User: The target is a DUF835 domain-containing protein from Thermococcus.

Target sequence: MAIKTIASLLIQVRTESSHSIYLQEPGYFNIVSSREAVRERNVLLVTRPGKEAPFGWKALFVSTLPGFLDPRELPKLLHTLIDELRKNPGTAVVIECPEYLALHNGFRGFFKFLNALRDHAMLMESRIYLITEPSVWNEREFAFLRRMED

Starting minibinder: SRPVTLAMLARAKERLEYVKEAVEELREEYGGEDDDDDESAQDLIDEFEGGNVGWAELRIEELEARLAAQAAAQ

Every structure and binding outcome discussed here is computed, not measured. Might the binder variant Y30F+A41V+F48Q be expected to bind the target more poorly?

Reply: Yes, far poorer binding is expected, with no reliable placement on the target. In the parent sequence, binder Phe48 sits against target Phe111, Phe144, Arg147 and Met148, while binder Tyr30 and Ala41 meet target Arg140. A polar glutamine probably suits that largely hydrophobic patch badly, though the other substitutions may contribute.

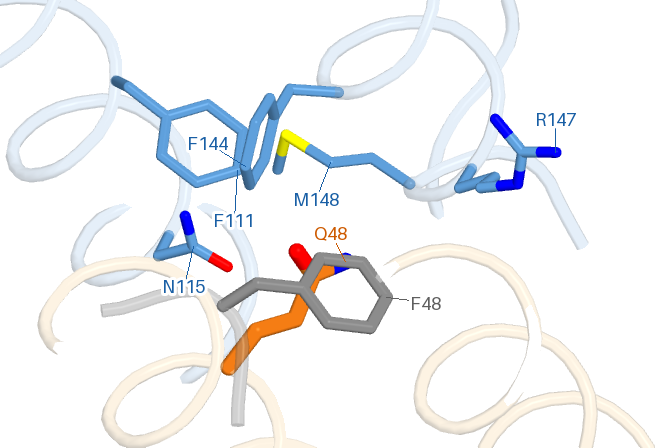
F48Q beside target Phe111, Phe144 and Met148, with the old side chain gray, the new one orange and target residues blue. These views use one predicted model apiece and draw its polar contacts as dashes; the text follows the consensus of the predictions, so the two can differ.

User: Does L44I+E49F+W55R favour binding or disfavour it?

Reply: It strongly disfavours predicted binding, and no convincing complex forms. Binder Leu44 originally contacts target Phe107, Arg108, Phe111 and Phe144, and binder Trp55 hydrogen-bonds to target Asp119. Reshaping the leucine or losing the indole may matter more than replacing binder Glu49, which has no stable partner.

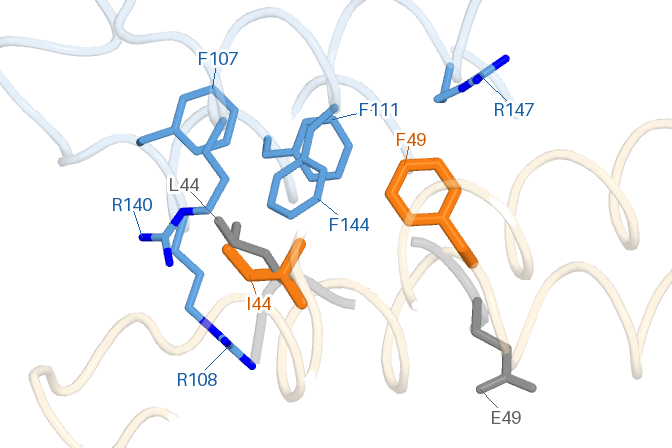
L44I and E49F with target Phe107, Phe111 and Phe144.

User: Is R11D+A22D+R59M a gain or a loss for binding?

Reply: A large predicted loss, leaving the binding mode uncertain. Binder Ala22 lies against target Arg147 in the parent sequence, whereas both replaced arginines only graze the target. Aspartate might complement Arg147's charge, but could be too large or polar for the alanine's place.

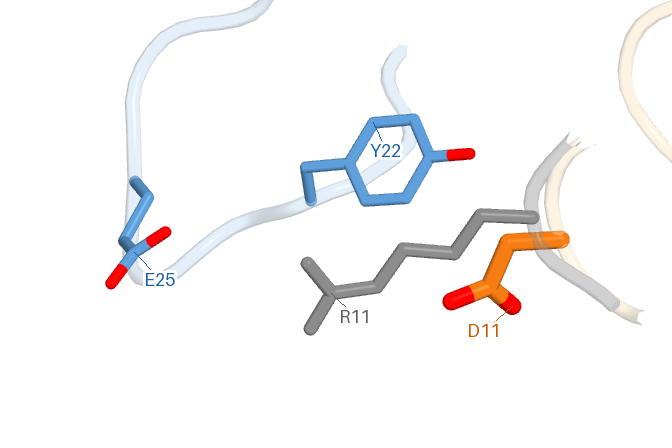
R11D overlaid on the parent pose, with target Tyr22 and Glu25.

User: Might R11L+R15G+D38N be expected to bind more poorly?

Reply: Yes, much poorer binding is predicted, without a dependable pose. Of the three, only binder Arg15 has firm contacts, with target Asp150 and the backbone of target Glu149. Glycine removes that side chain and tends to destabilise helices, making it the likeliest cause.

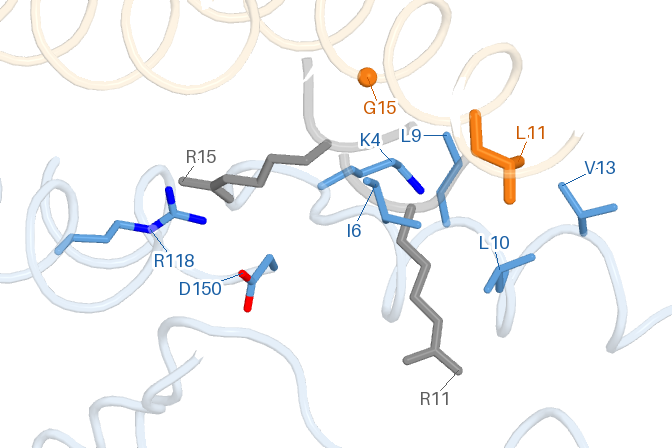
R15G and R11L with target residues including Arg118 and Asp150.

User: Does A22R+E47R+R59K favour binding or disfavour it?

Reply: It heavily disfavours binding in the model, and the new contacts are unresolved. Binder Ala22 normally adjoins target Arg147, and binder Glu47 adjoins target Phe111 and Lys112. Both new arginines would face positive charges, so repulsion and crowding are plausible.

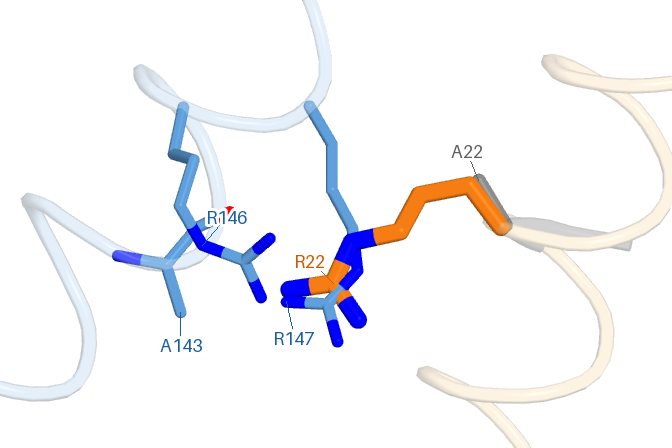
A22R overlaid on the parent pose, with target Ala143, Arg146 and Arg147.

User: Is D38N+L44N+R59Y a gain or a loss, in your view?

Reply: A large computed loss, with no trustworthy docking. Asparagine at binder position 44 would put an amide among the target phenylalanines that leucine covers. That seems costlier than altering the peripheral binder Asp38 or Arg59, although the effects are not separated.

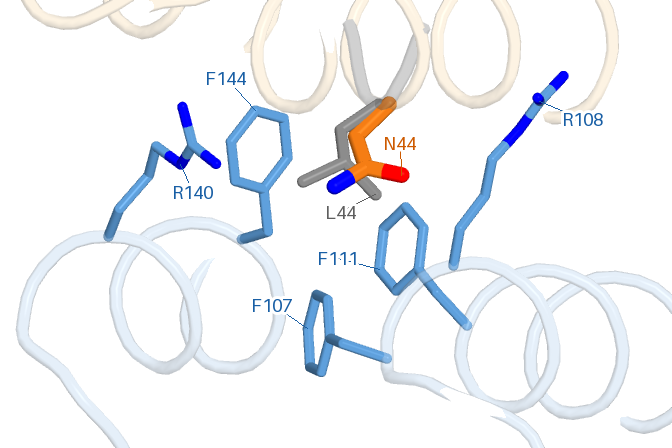
L44N overlaid on the parent pose, with target Phe107, Phe111 and Phe144.

User: Might A41M+L44E+N52Q bind more poorly?

Reply: Yes, far weaker binding is expected, and no clear pose emerges. Burying a charge in place of binder Leu44 is probably unfavourable. The variant also enlarges binder Ala41, beside target Arg140, and lengthens binder Asn52, which hydrogen-bonds to target Asn115.

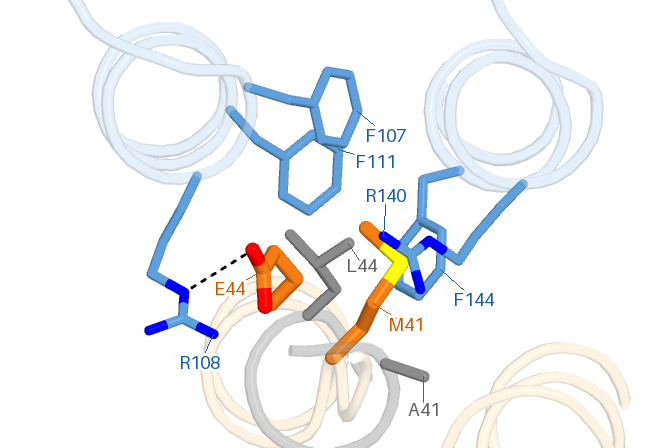
L44E and A41M with target Phe107, Phe111, Arg140 and Phe144.

User: Does D38E+E39D favour binding or disfavour it?

Reply: Neither, the predictions suggest, so the parent sequence stays. Both binder loop positions start without steady partners. Now Glu38 brushes target Arg108, while binder Asp39 hydrogen-bonds to that arginine's backbone and, through its own backbone, to target Arg140. These additions bring no evident benefit.

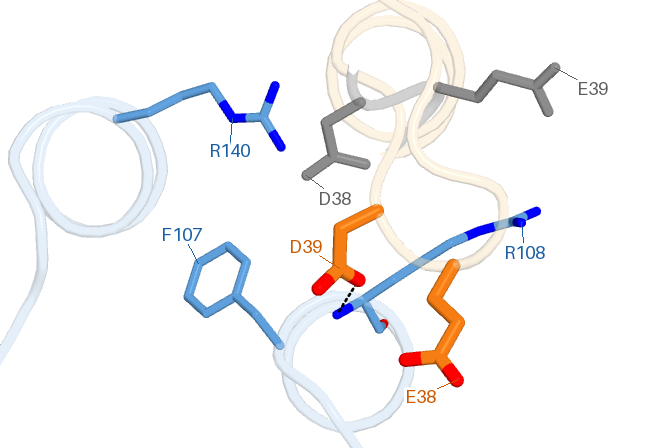
E39D and D38E with target Arg108 and Arg140, the old binder overlaid on the new pose.

User: Is D38E+E39D+E62L a gain or a loss?

Reply: A predicted gain, and it becomes the parent sequence. The loop pair alone is neutral, which points to E62L. Unlike the glutamate, binder Leu62 lightly touches target Met122 and Leu123. Binder Leu58 and Arg59 also gain contacts with target Met122 and Tyr28 respectively, suggesting that a nonpolar residue helps the second helix settle against this hydrophobic surface.

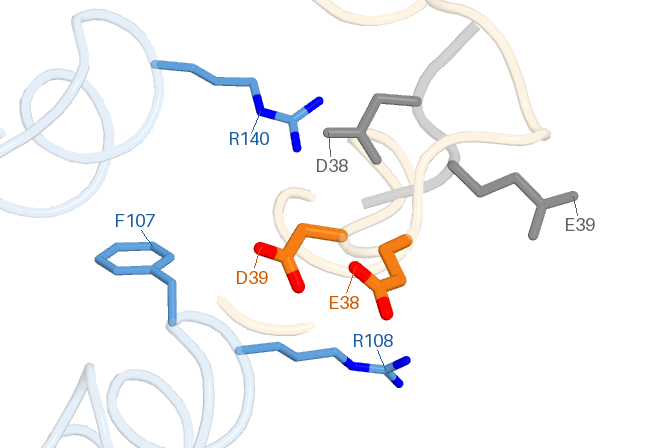
E39D and D38E with target Phe107, Arg108 and Arg140, the old binder overlaid on the new pose.

User: Might E29M+W55F be expected to bind more poorly?

Reply: No; it is predicted to bind better, and both substitutions carry forward. Binder Phe55 keeps the tryptophan's current contacts with target Tyr28, Arg118 and Met122 and adds Asp119, so the smaller ring may fit better. Binder Met29 only skims target Arg147, as the glutamate does, but could contribute. The gain comes despite binder Arg66 losing a salt bridge to target Glu125.

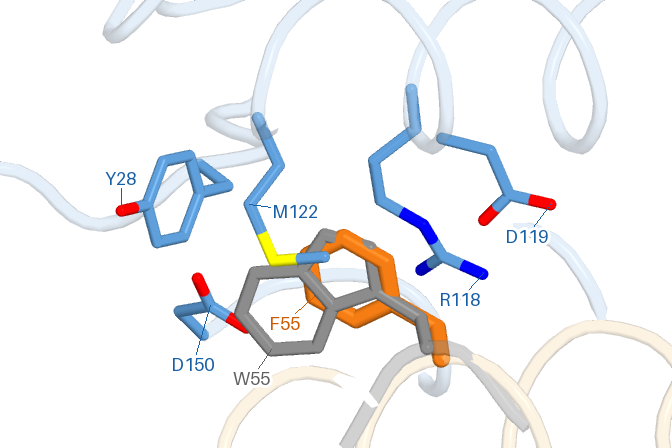
W55F with target Tyr28, Arg118, Asp119 and Met122.

User: Does D39Y+S40Q+N52W favour binding or disfavour it?

Reply: It sharply disfavours modelled binding, leaving no credible pose. In the parent sequence, binder Asn52 hydrogen-bonds to target Arg118, and binder Asp39 and Ser40 lie by target Arg140. All three replacements are bulkier and may crowd these polar sites.

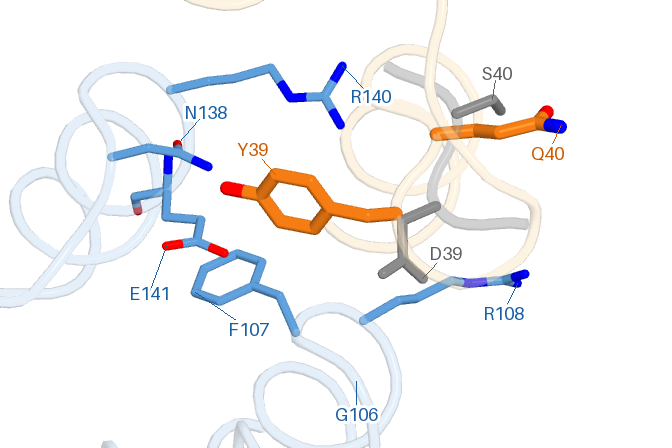
D39Y and S40Q overlaid on the parent pose, with target Arg108 and Arg140.

User: Is D43Q+F55E a gain or a loss?

Reply: A large predicted loss. Binder Gln43 still touches target Arg108 but lacks the aspartate's salt bridge. Binder Glu55 gives up the ring's contacts with target Tyr28, Arg118 and Met122, and brings negative charge beside Asp119. Binder Leu58 also leaves target Met122. Both substitutions probably hurt.

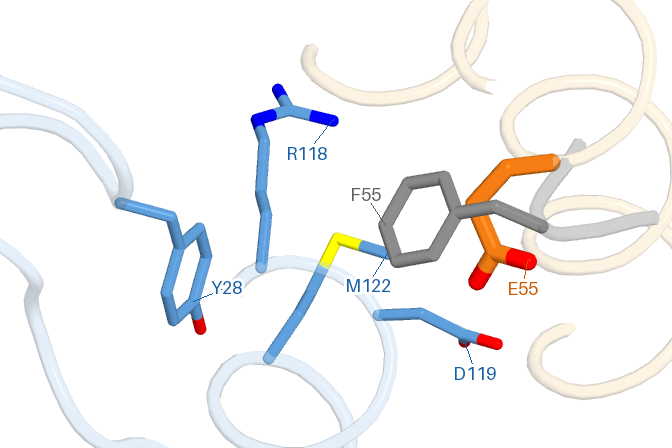
F55E with target Tyr28, Arg118, Asp119 and Met122.

User: Might E25D+E33Y+E47V bind more poorly?

Reply: Yes, poorer binding is expected. Binder positions 25 and 33 lose their salt bridges to target Arg147 and Arg140; at 25, aspartate seems too short. Binder Val47 still meets target Phe111 and Lys112 but drops the hydrogen bond to Asn115. Binder Asp43 also disengages from target Arg108.

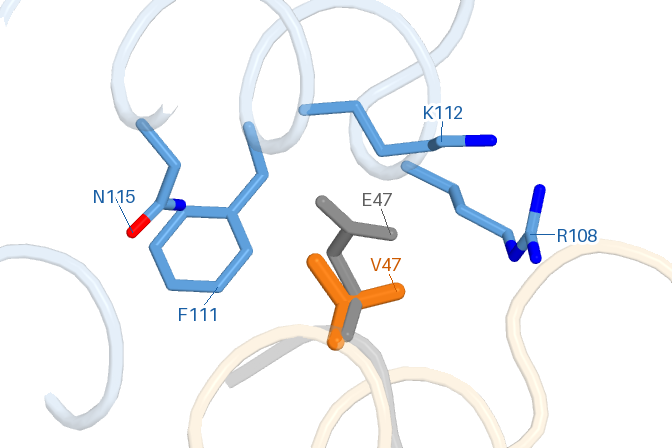
E47V with target Phe111, Lys112 and Asn115.

User: Does Y30F+D39E+N52Q favour binding or disfavour it?

Reply: It disfavours predicted binding. Binder Phe30 retains the tyrosine's contacts, binder Glu39 adds a hydrogen bond to target Phe107's backbone, and binder position 52 switches from target Arg118 to Asn115. That switch may matter, but the contacts give no clear explanation.

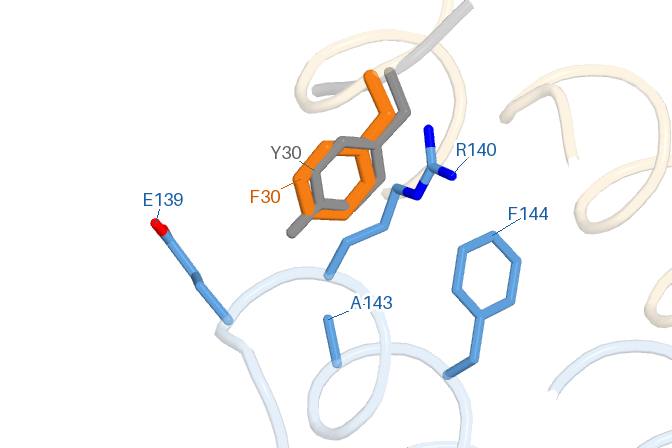
Y30F with target Arg140, Ala143 and Phe144, the old binder overlaid on the new pose.

User: Is M29E+E38D+D39E a gain or a loss?

Reply: A computed loss. Restoring these starting residues removes light contacts with target Arg147 and Arg108, plus the binder's backbone hydrogen bond to target Arg140. The loop may be held less well, though the return of charge at binder position 29 could also count.

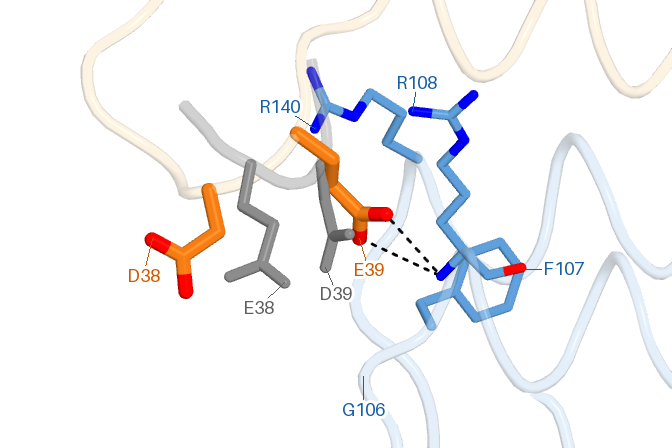
D39E and E38D with target Arg108 and Arg140.

User: Might Y18Q+I45L+L58M be expected to bind more poorly?

Reply: No; better binding is expected, making this the parent sequence. Binder Met58 keeps the leucine's contact with target Met122 and also reaches Asp119, while binder Arg66 regains its salt bridge to target Glu125. Binder position 45 stays on target Phe144, and position 18 sheds a faint contact with target Arg147. Methionine's reach may help, but its effect is not isolated.

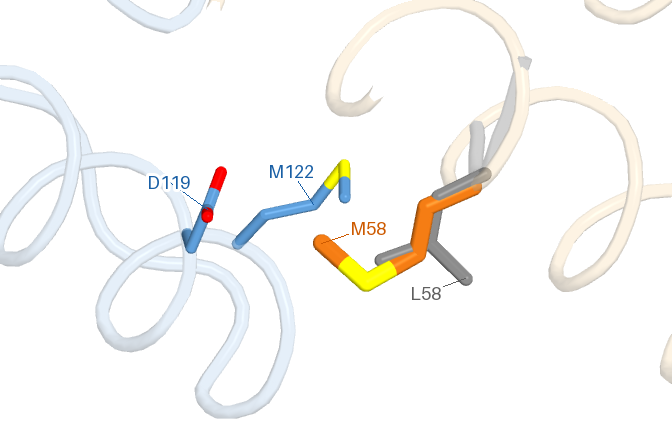
L58M with target Asp119 and Met122.

User: Does R2P+D39E+A41V favour binding or disfavour it?

Reply: Neither, by prediction, so it is not kept. Binder Pro2 forfeits a salt bridge to target Glu25, and binder position 39 trades target Arg140 for the backbones of Phe107 and Arg108. Binder Val41 rests more fully on target Arg140, and binder Ser1 hydrogen-bonds to target Glu125. These changes may cancel out.

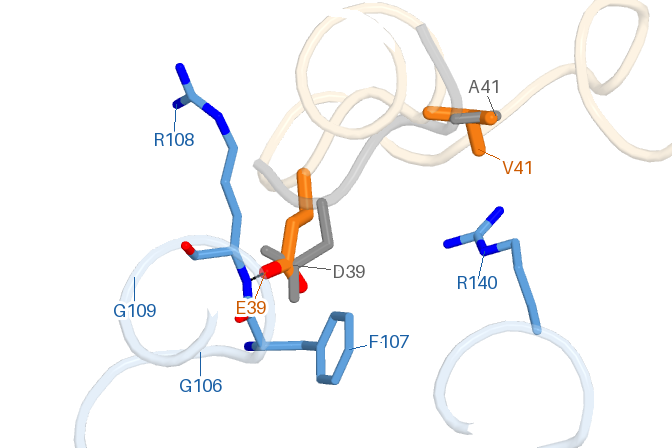
D39E and A41V with target Phe107, Arg108 and Arg140.

User: Which design comes out best overall?

Reply: The one carrying Y18Q+E29M+D38E+E39D+I45L+W55F+L58M+E62L. It is predicted to bind far better than the start, with a confidently modelled interface.

Its sequence: SRPVTLAMLARAKERLEQVKEAVEELREMYGGEDDDDEDSAQDLLDEFEGGNVGFAEMRIELLEARLAAQAAAQ

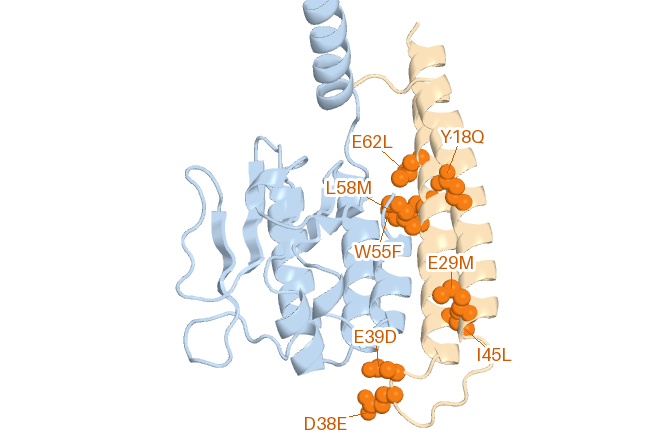
The final complex, with the target pale blue, the binder pale orange and side chains that differ from the start as orange spheres.

User: What does this target want from a binder?

Reply: The predictions favour a hydrophobic centre, with binder Leu26, Tyr30, Leu44, Leu45 and Phe48 covering the patch formed by target Phe107, Phe111 and Phe144. They also favour extending nonpolar contact along the second helix, with binder Phe55, Met58 and Leu62 over target Tyr28, Met122 and Leu123.

Around this they favour complementary charges. Binder Glu25, Glu33 and Asp43 pair with target Arg147, Arg140 and Arg108, binder Arg15 and Arg59 with target Asp150, and binder Arg66 with target Glu125. Binder Glu47 and Asn52 supply hydrogen bonds to target Asn115 and Arg118.

The warnings are inferences from combined substitutions. On the binder, the predictions argue against polar residues at 44 and 48, charge at 22 or 55, arginine at 47, glycine at 15, extra bulk at 52, and shortening or neutralising the acids that pair with the target's arginines.